Fitting a minibinder to peptide deformylase

This site on peptide deformylase from Pseudomonadota mixes acidic loops with patches of hydrophobic side chains. Carboxylates give up their water reluctantly, while hydrophobic groups favor burial, so a binder has to satisfy two kinds of chemistry close together. Here the candidate is a helical minibinder of 81 residues.

The target sequence is: MAILKVLSVPDPRLKIKAQPIEKVDLPARRLMDDLLETMYATEGVGLAATQVGIHQRIIVVDGSETDKPAPLKLANPELLWISEESALMPEACLSIPGQYADVQRFTRIKFRYLDEHNAMIEREASGLLAQVIQHEIDHLNGILFIDRLSSLKRDILLRKAIKMGKTGKT

The starting binder is: SLLEENLEIIFSPEETPRSKAIAASRIHDFLRARAPRMSAEEIEDLRQEVAAALEEARRKGRATPQSEHIAESLLGELARR

In silico complex, binder last:
Amino acid sequence: MAILKVLSVPDPRLKIKAQPIEKVDLPARRLMDDLLETMYATEGVGLAATQVGIHQRIIVVDGSETDKPAPLKLANPELLWISEESALMPEACLSIPGQYADVQRFTRIKFRYLDEHNAMIEREASGLLAQVIQHEIDHLNGILFIDRLSSLKRDILLRKAIKMGKTGKT
Amino acid sequence: SLLEENLEIIFSPEETPRSKAIAASRIHDFLRARAPRMSAEEIEDLRQEVAAALEEARRKGRATPQSEHIAESLLGELARR
């Protein structure tokens, strides 16, 4: 297992749409393990392969709202159903350093994916898990959470994030 | 209470960014489930508790960009109720 380098804005690789994988084989499982280790090492609740420069449709999440970890490793995740209700929830992302915003997310989802054993799983989610899965799927489509805001707010947060990545030097 | 416990996590210098995100989600879940059944007075009491916790954290130098945003997000949610 390895800690991977997480890309930050303005890296153009963050905007590349990831491609589906055919199956979860040994290389895919190793990537899932590395992503999960990287996610926990950075104190995150989710991480997408796009964020480490790998354009495969693989994400890892831990949307547990208890003290017990509940990691999921997902290939080719797909939303099957979204609730009518949505809510503004606070979001942040390592790829947009130092920035926070409320993002409108569907409160309940049904989704499908291949797990680390190459089995097709269908599940429902709400709360943090629902929020994180939507956030990570956006990454696979080259969409950052700031892209869900007004263009003015997005541009402000983007400039601040880039500036933060250059701090310490003039 | 659930609000008090999670606000303590949100403003704790000992807690991780992940723990604070979980605490925020717990409060938002609570608000979504309970607020439709609460009086305007009960909503105002919750708003005052969040505002007071943020104000105290700022005074004590414990407010961070994350904890400030979480608190502002909660205040916005309560205002929409």
């Amino acid at each position: 297992m390895a800690i991977l380098k997480v890309l930050s804005v303005p890296d153009p690789r963050l905007k590349i749409k990831a491609q589906p994988i055919e199956k979860v084989d040994l290389p895919a499982r190793r990537l899932m393990d590395d992503l999960l280790e990287t996610m926990y090492a950075t104190e995150g609740v989710g991480l997408a392969a796009t964020q480490v420069g790998i354009h495969q449709r693989i994400i890892v999440v831990d949307g547990s709202e208890t003290d017990k970890p509940a990691p999921l490793k997902l290939a080719n995740p797909e939303l099957l159903w979204i609730s009518e209700e949505s809510a503004l929830m606070p979001e942040a992302c390592l790829s947009i350093p130092g920035q926070y915003a409320d993002v409108q997310r569907f409160t309940r989802i049904k989704f499908r994916y291949l797990d680390e054993h190459n089995a097709m799983i269908e599940r429902e989610a709400s709360g943090l898990l629902a929020q994180v899965i939507q956030h990570e799927i956006d990454h696979l489509n080259g969409i950052l959470f700031i892209d869900r805001l007004s263009s003015l707010k997005r541009d402000i947060l983007l400039r601040k994030a880039i500036k933060m990545g250059k701090t310490g030097k003039t | 209470s659930l609000l008090e416990e999670n606000l303590e996590i949100i403003f704790s210098p000992e807690e991780t960014p992940r723990s604070k995100a979980i605490a925020a989600s717990r409060i938002h879940d609570f608000l979504r489930a309970r607020a439709p059944r609460m009086s305007a007075e009960e909503i105002e009491d919750l708003r005052q508790e969040v505002a007071a916790a943020l104000e105290e954290a700022r005074r004590k130098g414990r407010a961070t960009p994350q904890s400030e945003h979480i608190a502002e997000s909660l205040l916005g949610e309560l205002a929409r109720r």

Every structure and outcome here is a computed prediction, with no binding measurements behind it.

At the start, the binder's Thr16, in a loop, and Pro17 and Arg18, in helix 2, meet target Glu43, and Arg18 forms a salt bridge with target Asp62. Further along, helix 2 lies against target Glu65, Leu128, Met89 and Pro90, while helix 4 meets target Pro90, Tyr100 and Asp102. Each trial mutates the best binder so far, called the baseline.

The first trial changes proline 65 to lysine and arginine 80 to lysine, and the pair is expected to hurt badly. In helix 4, the proline rests against target Tyr100 and the arginine only grazes target Leu88. The variant cannot be placed reliably on the target, so there are no new contacts to explain the loss. Neither mutation is kept.

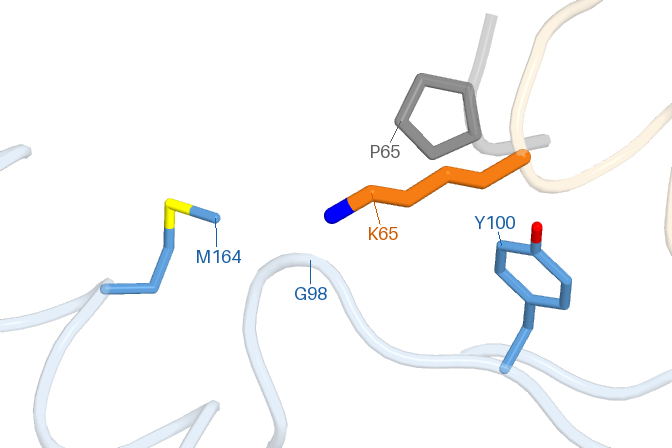
Binder proline 65 to lysine, with the old side chain in gray, the new one in orange, and target Gly98, Tyr100 and Met164 in blue. Throughout, dashed lines are the polar contacts of just the one model drawn; the text goes by what most predictions agree on, which may be fewer bonds.

Changing serine 25 to histidine gives a much poorer predicted binder. This helix 2 serine hydrogen bonds to target Glu65 and the backbone of target Leu128. Histidine keeps those bonds and also reaches target Met89 and Gly127, but binder Arg18 stops packing against target Glu43, and binder Pro65 leaves target Tyr100. The larger ring may nudge the binder out of position, and serine stays.

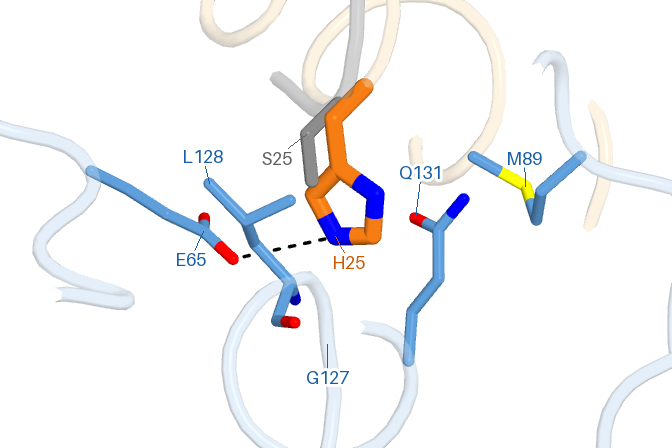
Binder serine 25 to histidine, among target Glu65, Met89, Gly127 and Leu128.

Trial 3, alanine 24 to serine, is predicted to be helpful. Both side chains merely brush target Pro90 from helix 2, so the contacts do not explain the gain. Ser24 joins the baseline.

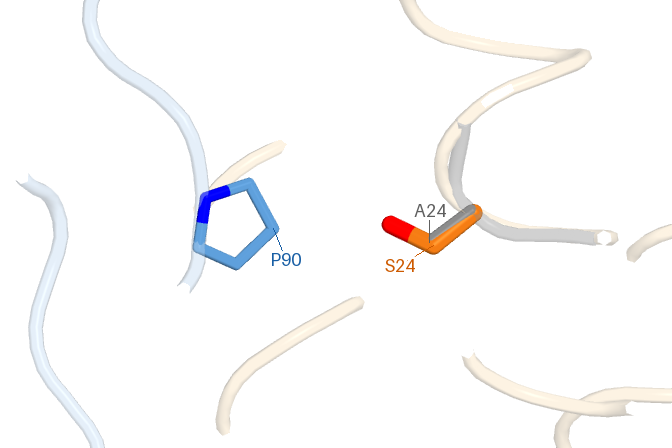
Binder alanine 24 to serine, beside target Pro90.

Next come glutamate 15 to alanine and proline 17 to lysine, which together are expected to help. Loop position 15 has no lasting target contact in either form. At position 17, packing against target Glu43 gives way to a backbone hydrogen bond with it, and binder Arg18 recovers the backbone bond to Glu43 seen in the starting design. Lysine has the backbone NH that proline lacks, and both mutations make the binder less negative near an acidic loop. Either effect could contribute, and both mutations are carried forward.

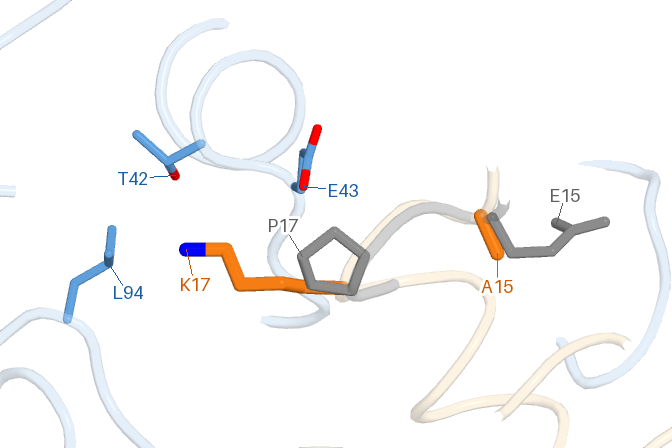
Binder proline 17 to lysine and glutamate 15 to alanine, with target Thr42, Glu43 and Leu94.

Aspartate 29 to glutamate is predicted to be harmless, though no improvement. The longer helix 2 side chain touches target Gly127 and hydrogen bonds to the backbone of target Leu128, yet its negative charge still sits near target Glu65. The added contacts bring no apparent net benefit, and the baseline keeps aspartate.

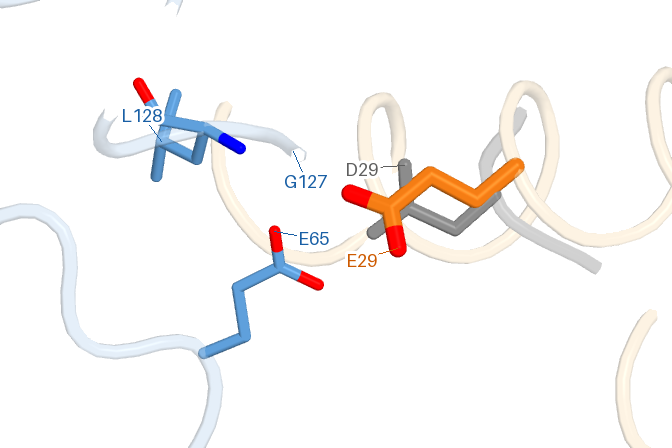
Binder aspartate 29 to glutamate, near target Glu65, Gly127 and Leu128.

Trial 6 changes arginine 18 to glutamine and is predicted to be very harmful. Arginine lies against target Glu43 and engages target Asp62 through a salt bridge and a hydrogen bond to its backbone. With the shorter, neutral glutamine, no dependable binding arrangement emerges, which suggests that arginine anchors this end of the helix. It remains in place.

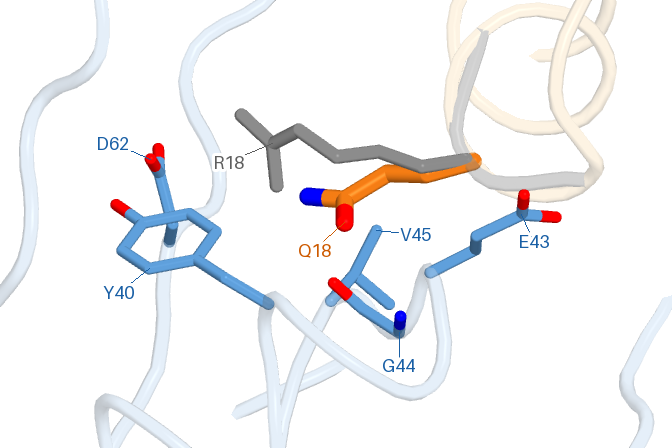
Binder arginine 18 to glutamine, overlaid on the earlier design's pose, with target Glu43, Val45 and Asp62.

Combining lysine 17 to glutamine with serine 25 to tryptophan makes a far poorer predicted binder. Glutamine preserves the backbone bond to target Glu43. Tryptophan spreads over target Glu65, Met89, Gly127 and Leu128 but gives up serine's hydrogen bonds, and binder Arg18 no longer packs against target Asp62. Given the earlier histidine result, tryptophan is the likelier cause, though this trial does not isolate it. Both mutations are dropped.

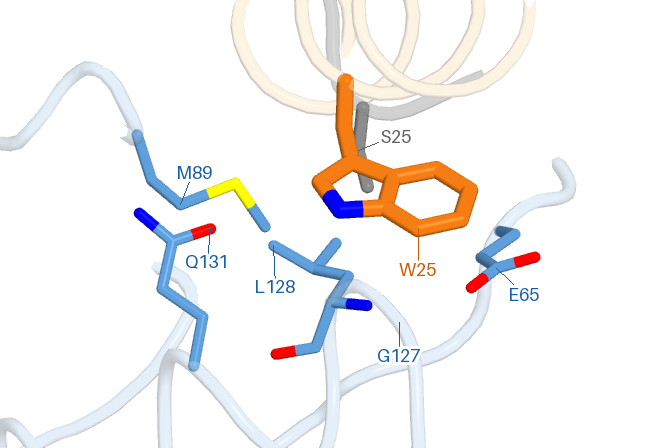
Binder serine 25 to tryptophan, among target Glu65, Met89, Gly127 and Leu128.

Threonine 16 to tyrosine, paired with arginine 18 to asparagine, is expected to hurt severely. Both original residues lean on target Glu43, and the variant has no well-defined position on the target. Losing the salt bridge to target Asp62 could be enough, as the glutamine at position 18 suggests, so tyrosine's own effect is unknown. The baseline stands.

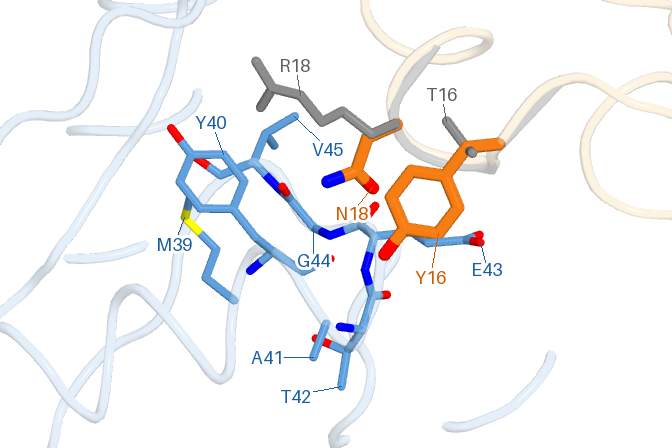
Binder arginine 18 to asparagine and threonine 16 to tyrosine, overlaid on the earlier design's pose beside target Met39 through Val45.

In trial 9, serine 25 to tyrosine and proline 65 to alanine are together predicted to be harmful. Alanine still touches target Tyr100. Tyrosine, like tryptophan, trades serine's hydrogen bonds for broader packing that takes in target Met89 and Gly127. The setback is milder than with histidine, so size alone probably does not govern position 25. The pair is set aside.

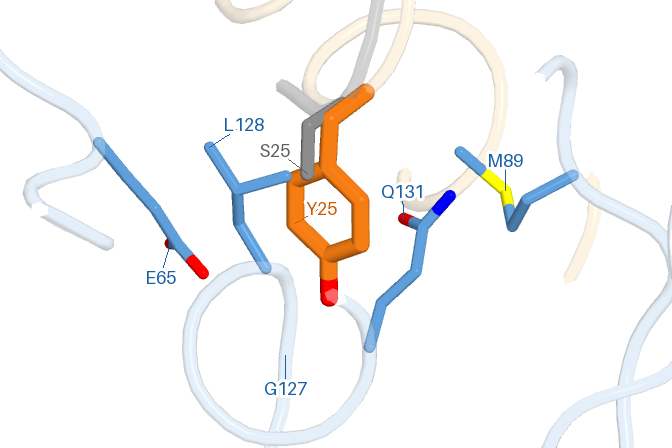
Binder serine 25 to tyrosine, with target Glu65, Met89, Gly127 and Leu128.

A change of threonine 16 to histidine yields a much poorer predicted binder. Histidine retains threonine's packing against target Glu43 and even adds a hydrogen bond to it, so the contacts leave this result unexplained. Threonine is retained.

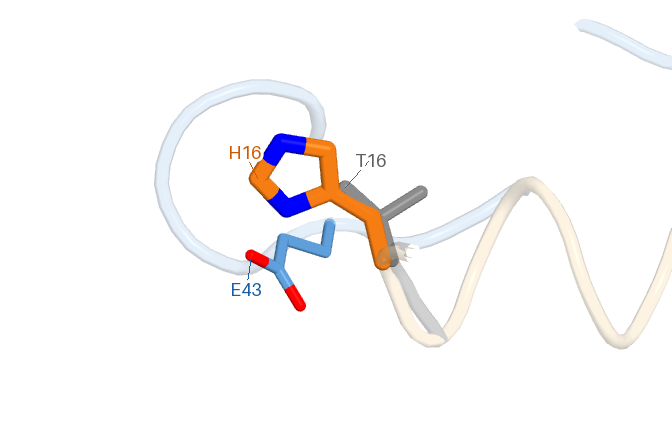
Binder threonine 16 to histidine, beside target Glu43.

Arginine 18 to lysine and serine 25 to asparagine are together expected to hurt a great deal. Lysine keeps the salt bridge to target Asp62, but leaves target Glu43 and lies against target Val45 and Leu128. Asparagine bonds to target Gln131 in place of serine's partners. Binder Thr16 and Lys17 also lose hold of Glu43, and binder His28 parts from target Pro90. The helix appears to shift even though its charge is conserved. Either mutation could be responsible, and neither is adopted.

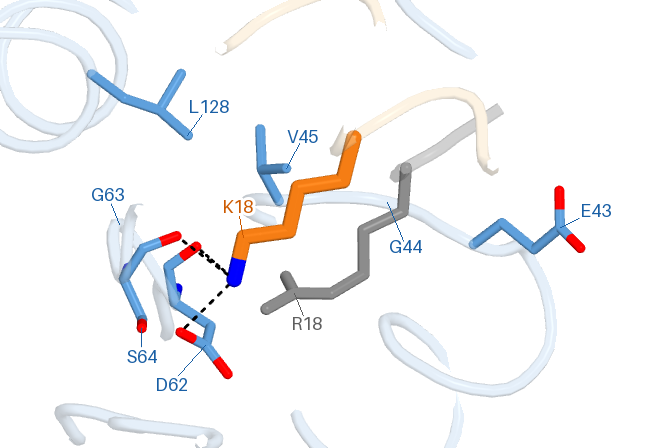
Binder arginine 18 to lysine, with target Glu43, Val45, Asp62, Ser64 and Leu128.

Trial 12 changes alanine 21 to isoleucine and aspartate 45 to glycine, and the result is a better predicted binder. Alanine makes no lasting contact from helix 2, whereas isoleucine reaches target Val45 and Leu128, a natural match for a branched hydrophobic side chain. Binder Lys17 gains a hydrogen bond to the backbone of target Thr42, while binder Pro65 eases away from target Tyr100. Binder position 45, in helix 3, does not consistently touch the target before or after. The new hydrophobic packing is the more obvious explanation, but the mutations arrive together, and both enter the baseline.

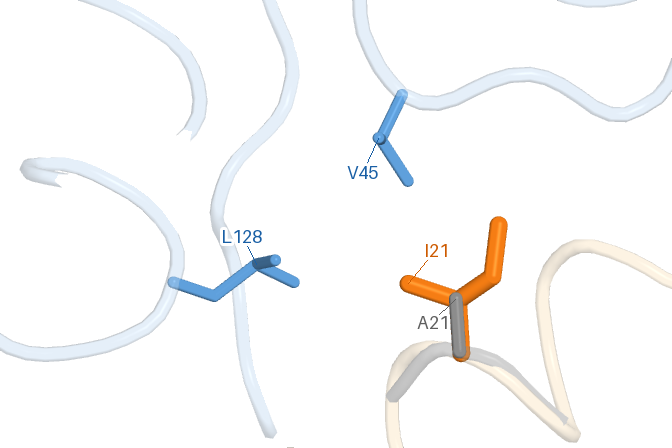
Binder alanine 21 to isoleucine, with target Val45 and Leu128.

Lysine 17 to valine, along with isoleucine 21 to alanine, is predicted to be harmful. Valine keeps the contacts with target Glu43 but loses the bond to target Thr42, and alanine falls short of target Val45 and Leu128. Both losses may matter, and the baseline is unchanged.

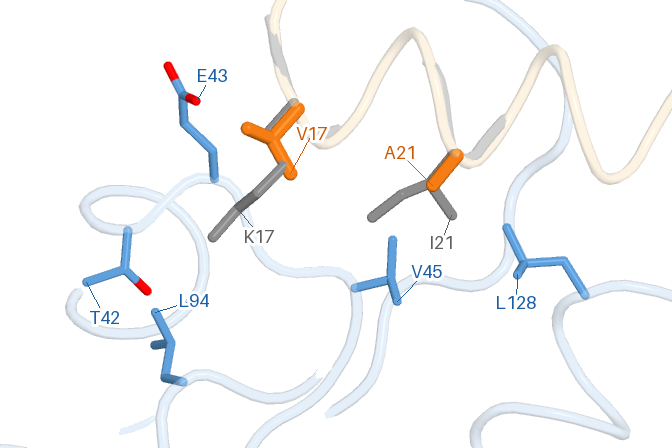
Binder lysine 17 to valine and isoleucine 21 to alanine, with target Thr42, Glu43, Val45 and Leu128.

Lysine 17 to proline with isoleucine 21 to alanine is also expected to hurt. The hydrophobic contact disappears again, as do the hydrogen bonds from position 17 and the backbone bond between binder Arg18 and target Glu43. Binder Thr16 regains a hydrogen bond to Glu43 and binder Pro65 returns to target Tyr100, apparently without making up the difference. Lys17 and Ile21 stay.

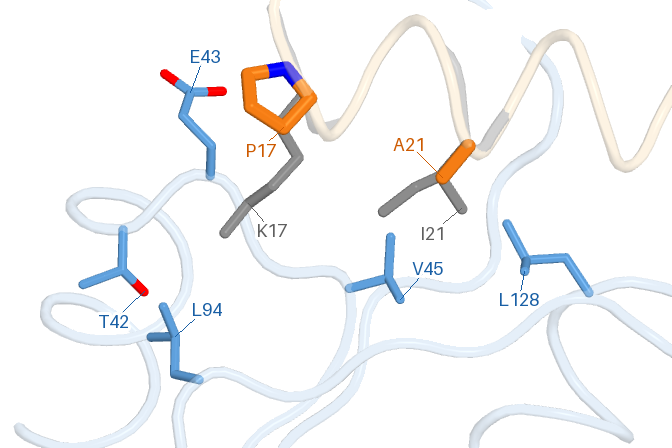
Binder lysine 17 to proline and isoleucine 21 to alanine, with target Thr42, Glu43, Val45 and Leu128.

In trial 15, arginine 26 to methionine and proline 65 to threonine give a far poorer predicted binder. The helix 2 arginine lies along target Glu65 and hydrogen bonds to its backbone, while the proline only skims target Tyr100. The variant's placement is too uncertain to read contacts from. Removing a positive charge beside an acidic loop is a plausible cause, although threonine may share the blame. Both are discarded.

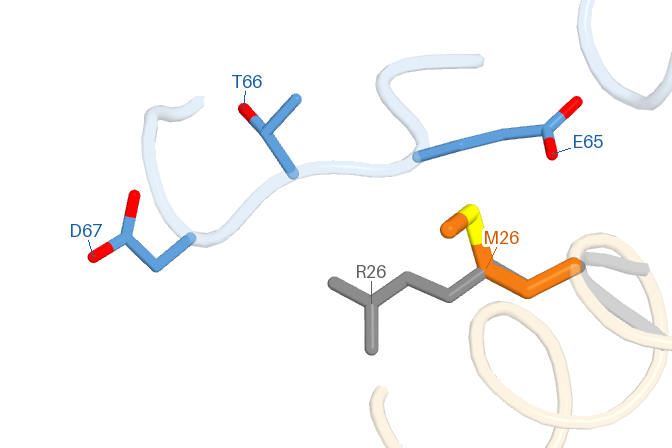
Binder arginine 26 to methionine, overlaid on the earlier design's pose, with target Glu65, Thr66 and Asp67.

Trial 16 changes lysine 17 to leucine and arginine 18 to asparagine, and is expected to hurt greatly. It removes the side chains that bond to target Thr42 and Asp62, and no reliable complex emerges, as with every neutral replacement tried at position 18. The baseline keeps its lysine and arginine.

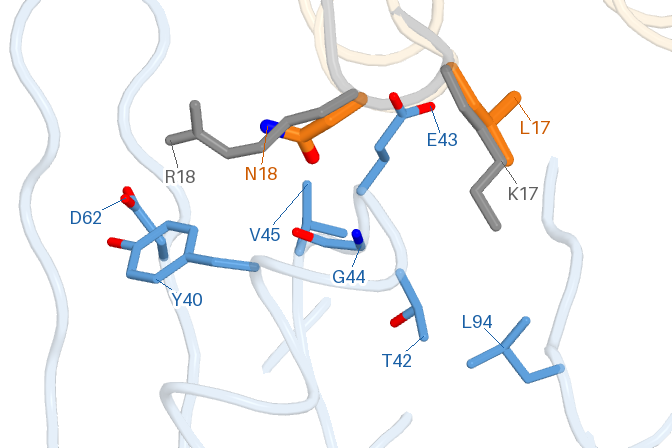
Binder arginine 18 to asparagine and lysine 17 to leucine, overlaid on the earlier design's pose, with target Thr42, Glu43, Val45 and Asp62.

Serine 24 to leucine plus glutamine 66 to valine is predicted to be strongly harmful. Leucine makes fuller contact with target Pro90, and valine, in helix 4, keeps glutamine's contact with target Tyr100. However, binder His69 loses Pro90, binder Lys17 loses its bond to target Thr42, and binder Arg26 stops packing against target Glu65. Leucine may crowd His69 aside, though valine's role is not separated. The baseline holds.

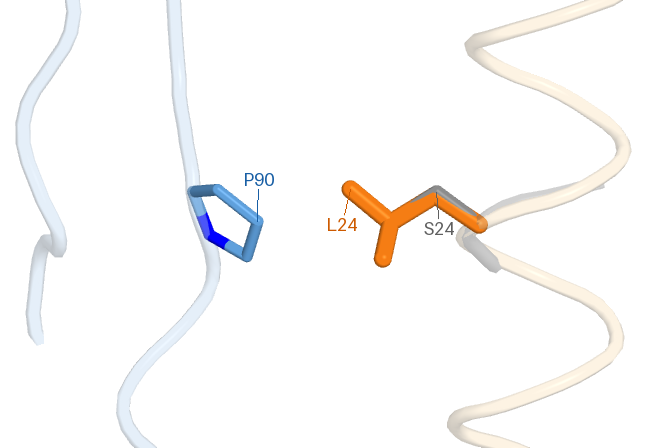
Binder serine 24 to leucine, beside target Pro90.

Trial 18 changes aspartate 29 to tyrosine and serine 73 to threonine, giving a much poorer predicted binder. Tyrosine removes the like charge near target Glu65 and bonds to the backbone of target Gly127. Threonine, in helix 4, keeps serine's contact with target Pro90 and its hydrogen bond to target Asp102. Both look reasonable locally, but binder Lys17 loses its bond to target Thr42 and binder Arg26 its packing against Glu65, so the added bulk may disturb the wider fit. Neither is kept.

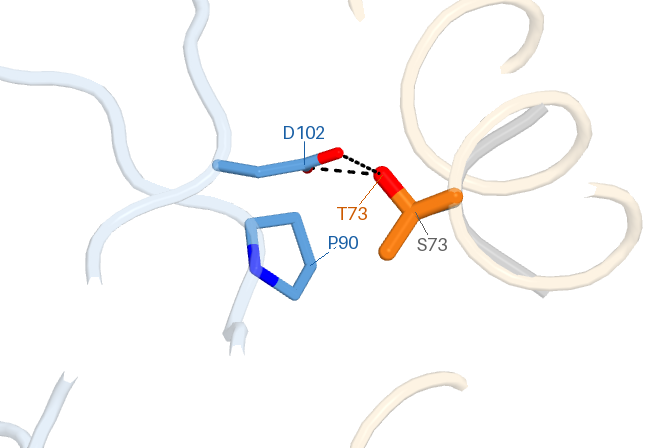
Binder serine 73 to threonine, with target Pro90 and Asp102.

The best design is therefore the one from trial 12, a far better predicted binder than the start. It carries glutamate 15 to alanine, proline 17 to lysine, alanine 21 to isoleucine, alanine 24 to serine and aspartate 45 to glycine, and its interface is modelled with confidence.

Its sequence is: SLLEENLEIIFSPEATKRSKIIASSRIHDFLRARAPRMSAEEIEGLRQEVAAALEEARRKGRATPQSEHIAESLLGELARR

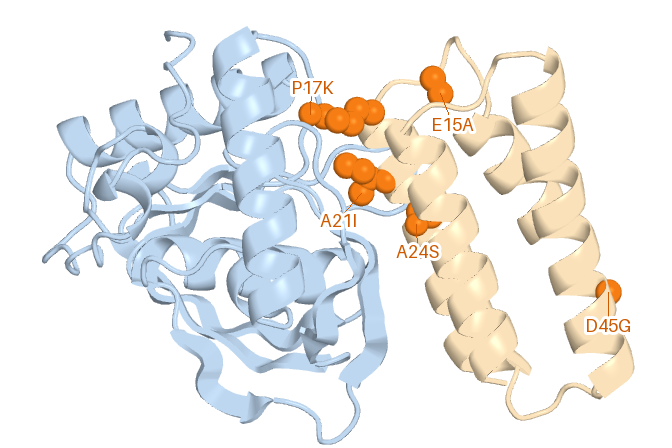
The whole final complex, with the target in pale blue, the binder in pale orange and the side chains that differ from the start as orange spheres.

For this target, the predictions favor a helix 2 that brings positive side chains to the acidic loops: Arg18 for target Asp62 and Glu43, Lys17 for target Thr42 and Glu43, and Arg26 for target Glu65. Along the same helix, they favor hydrophobic Ile21 against target Val45 and Leu128, and small, hydrogen-bonding Ser25, with serine also preferred at binder position 24 and threonine at loop position 16. On the binder's helix 4, Gln66, His69 and Ser73 cover target Tyr100, Pro90 and Asp102. Only the preferences at binder positions 16, 18, 24 and 25 have support from single mutations, so the rest are more tentative.

The predictions disfavor a neutral residue at position 18, an aromatic ring at 25, histidine at 16, and added bulk that gains a local contact while loosening the binder's hold on the acidic loops.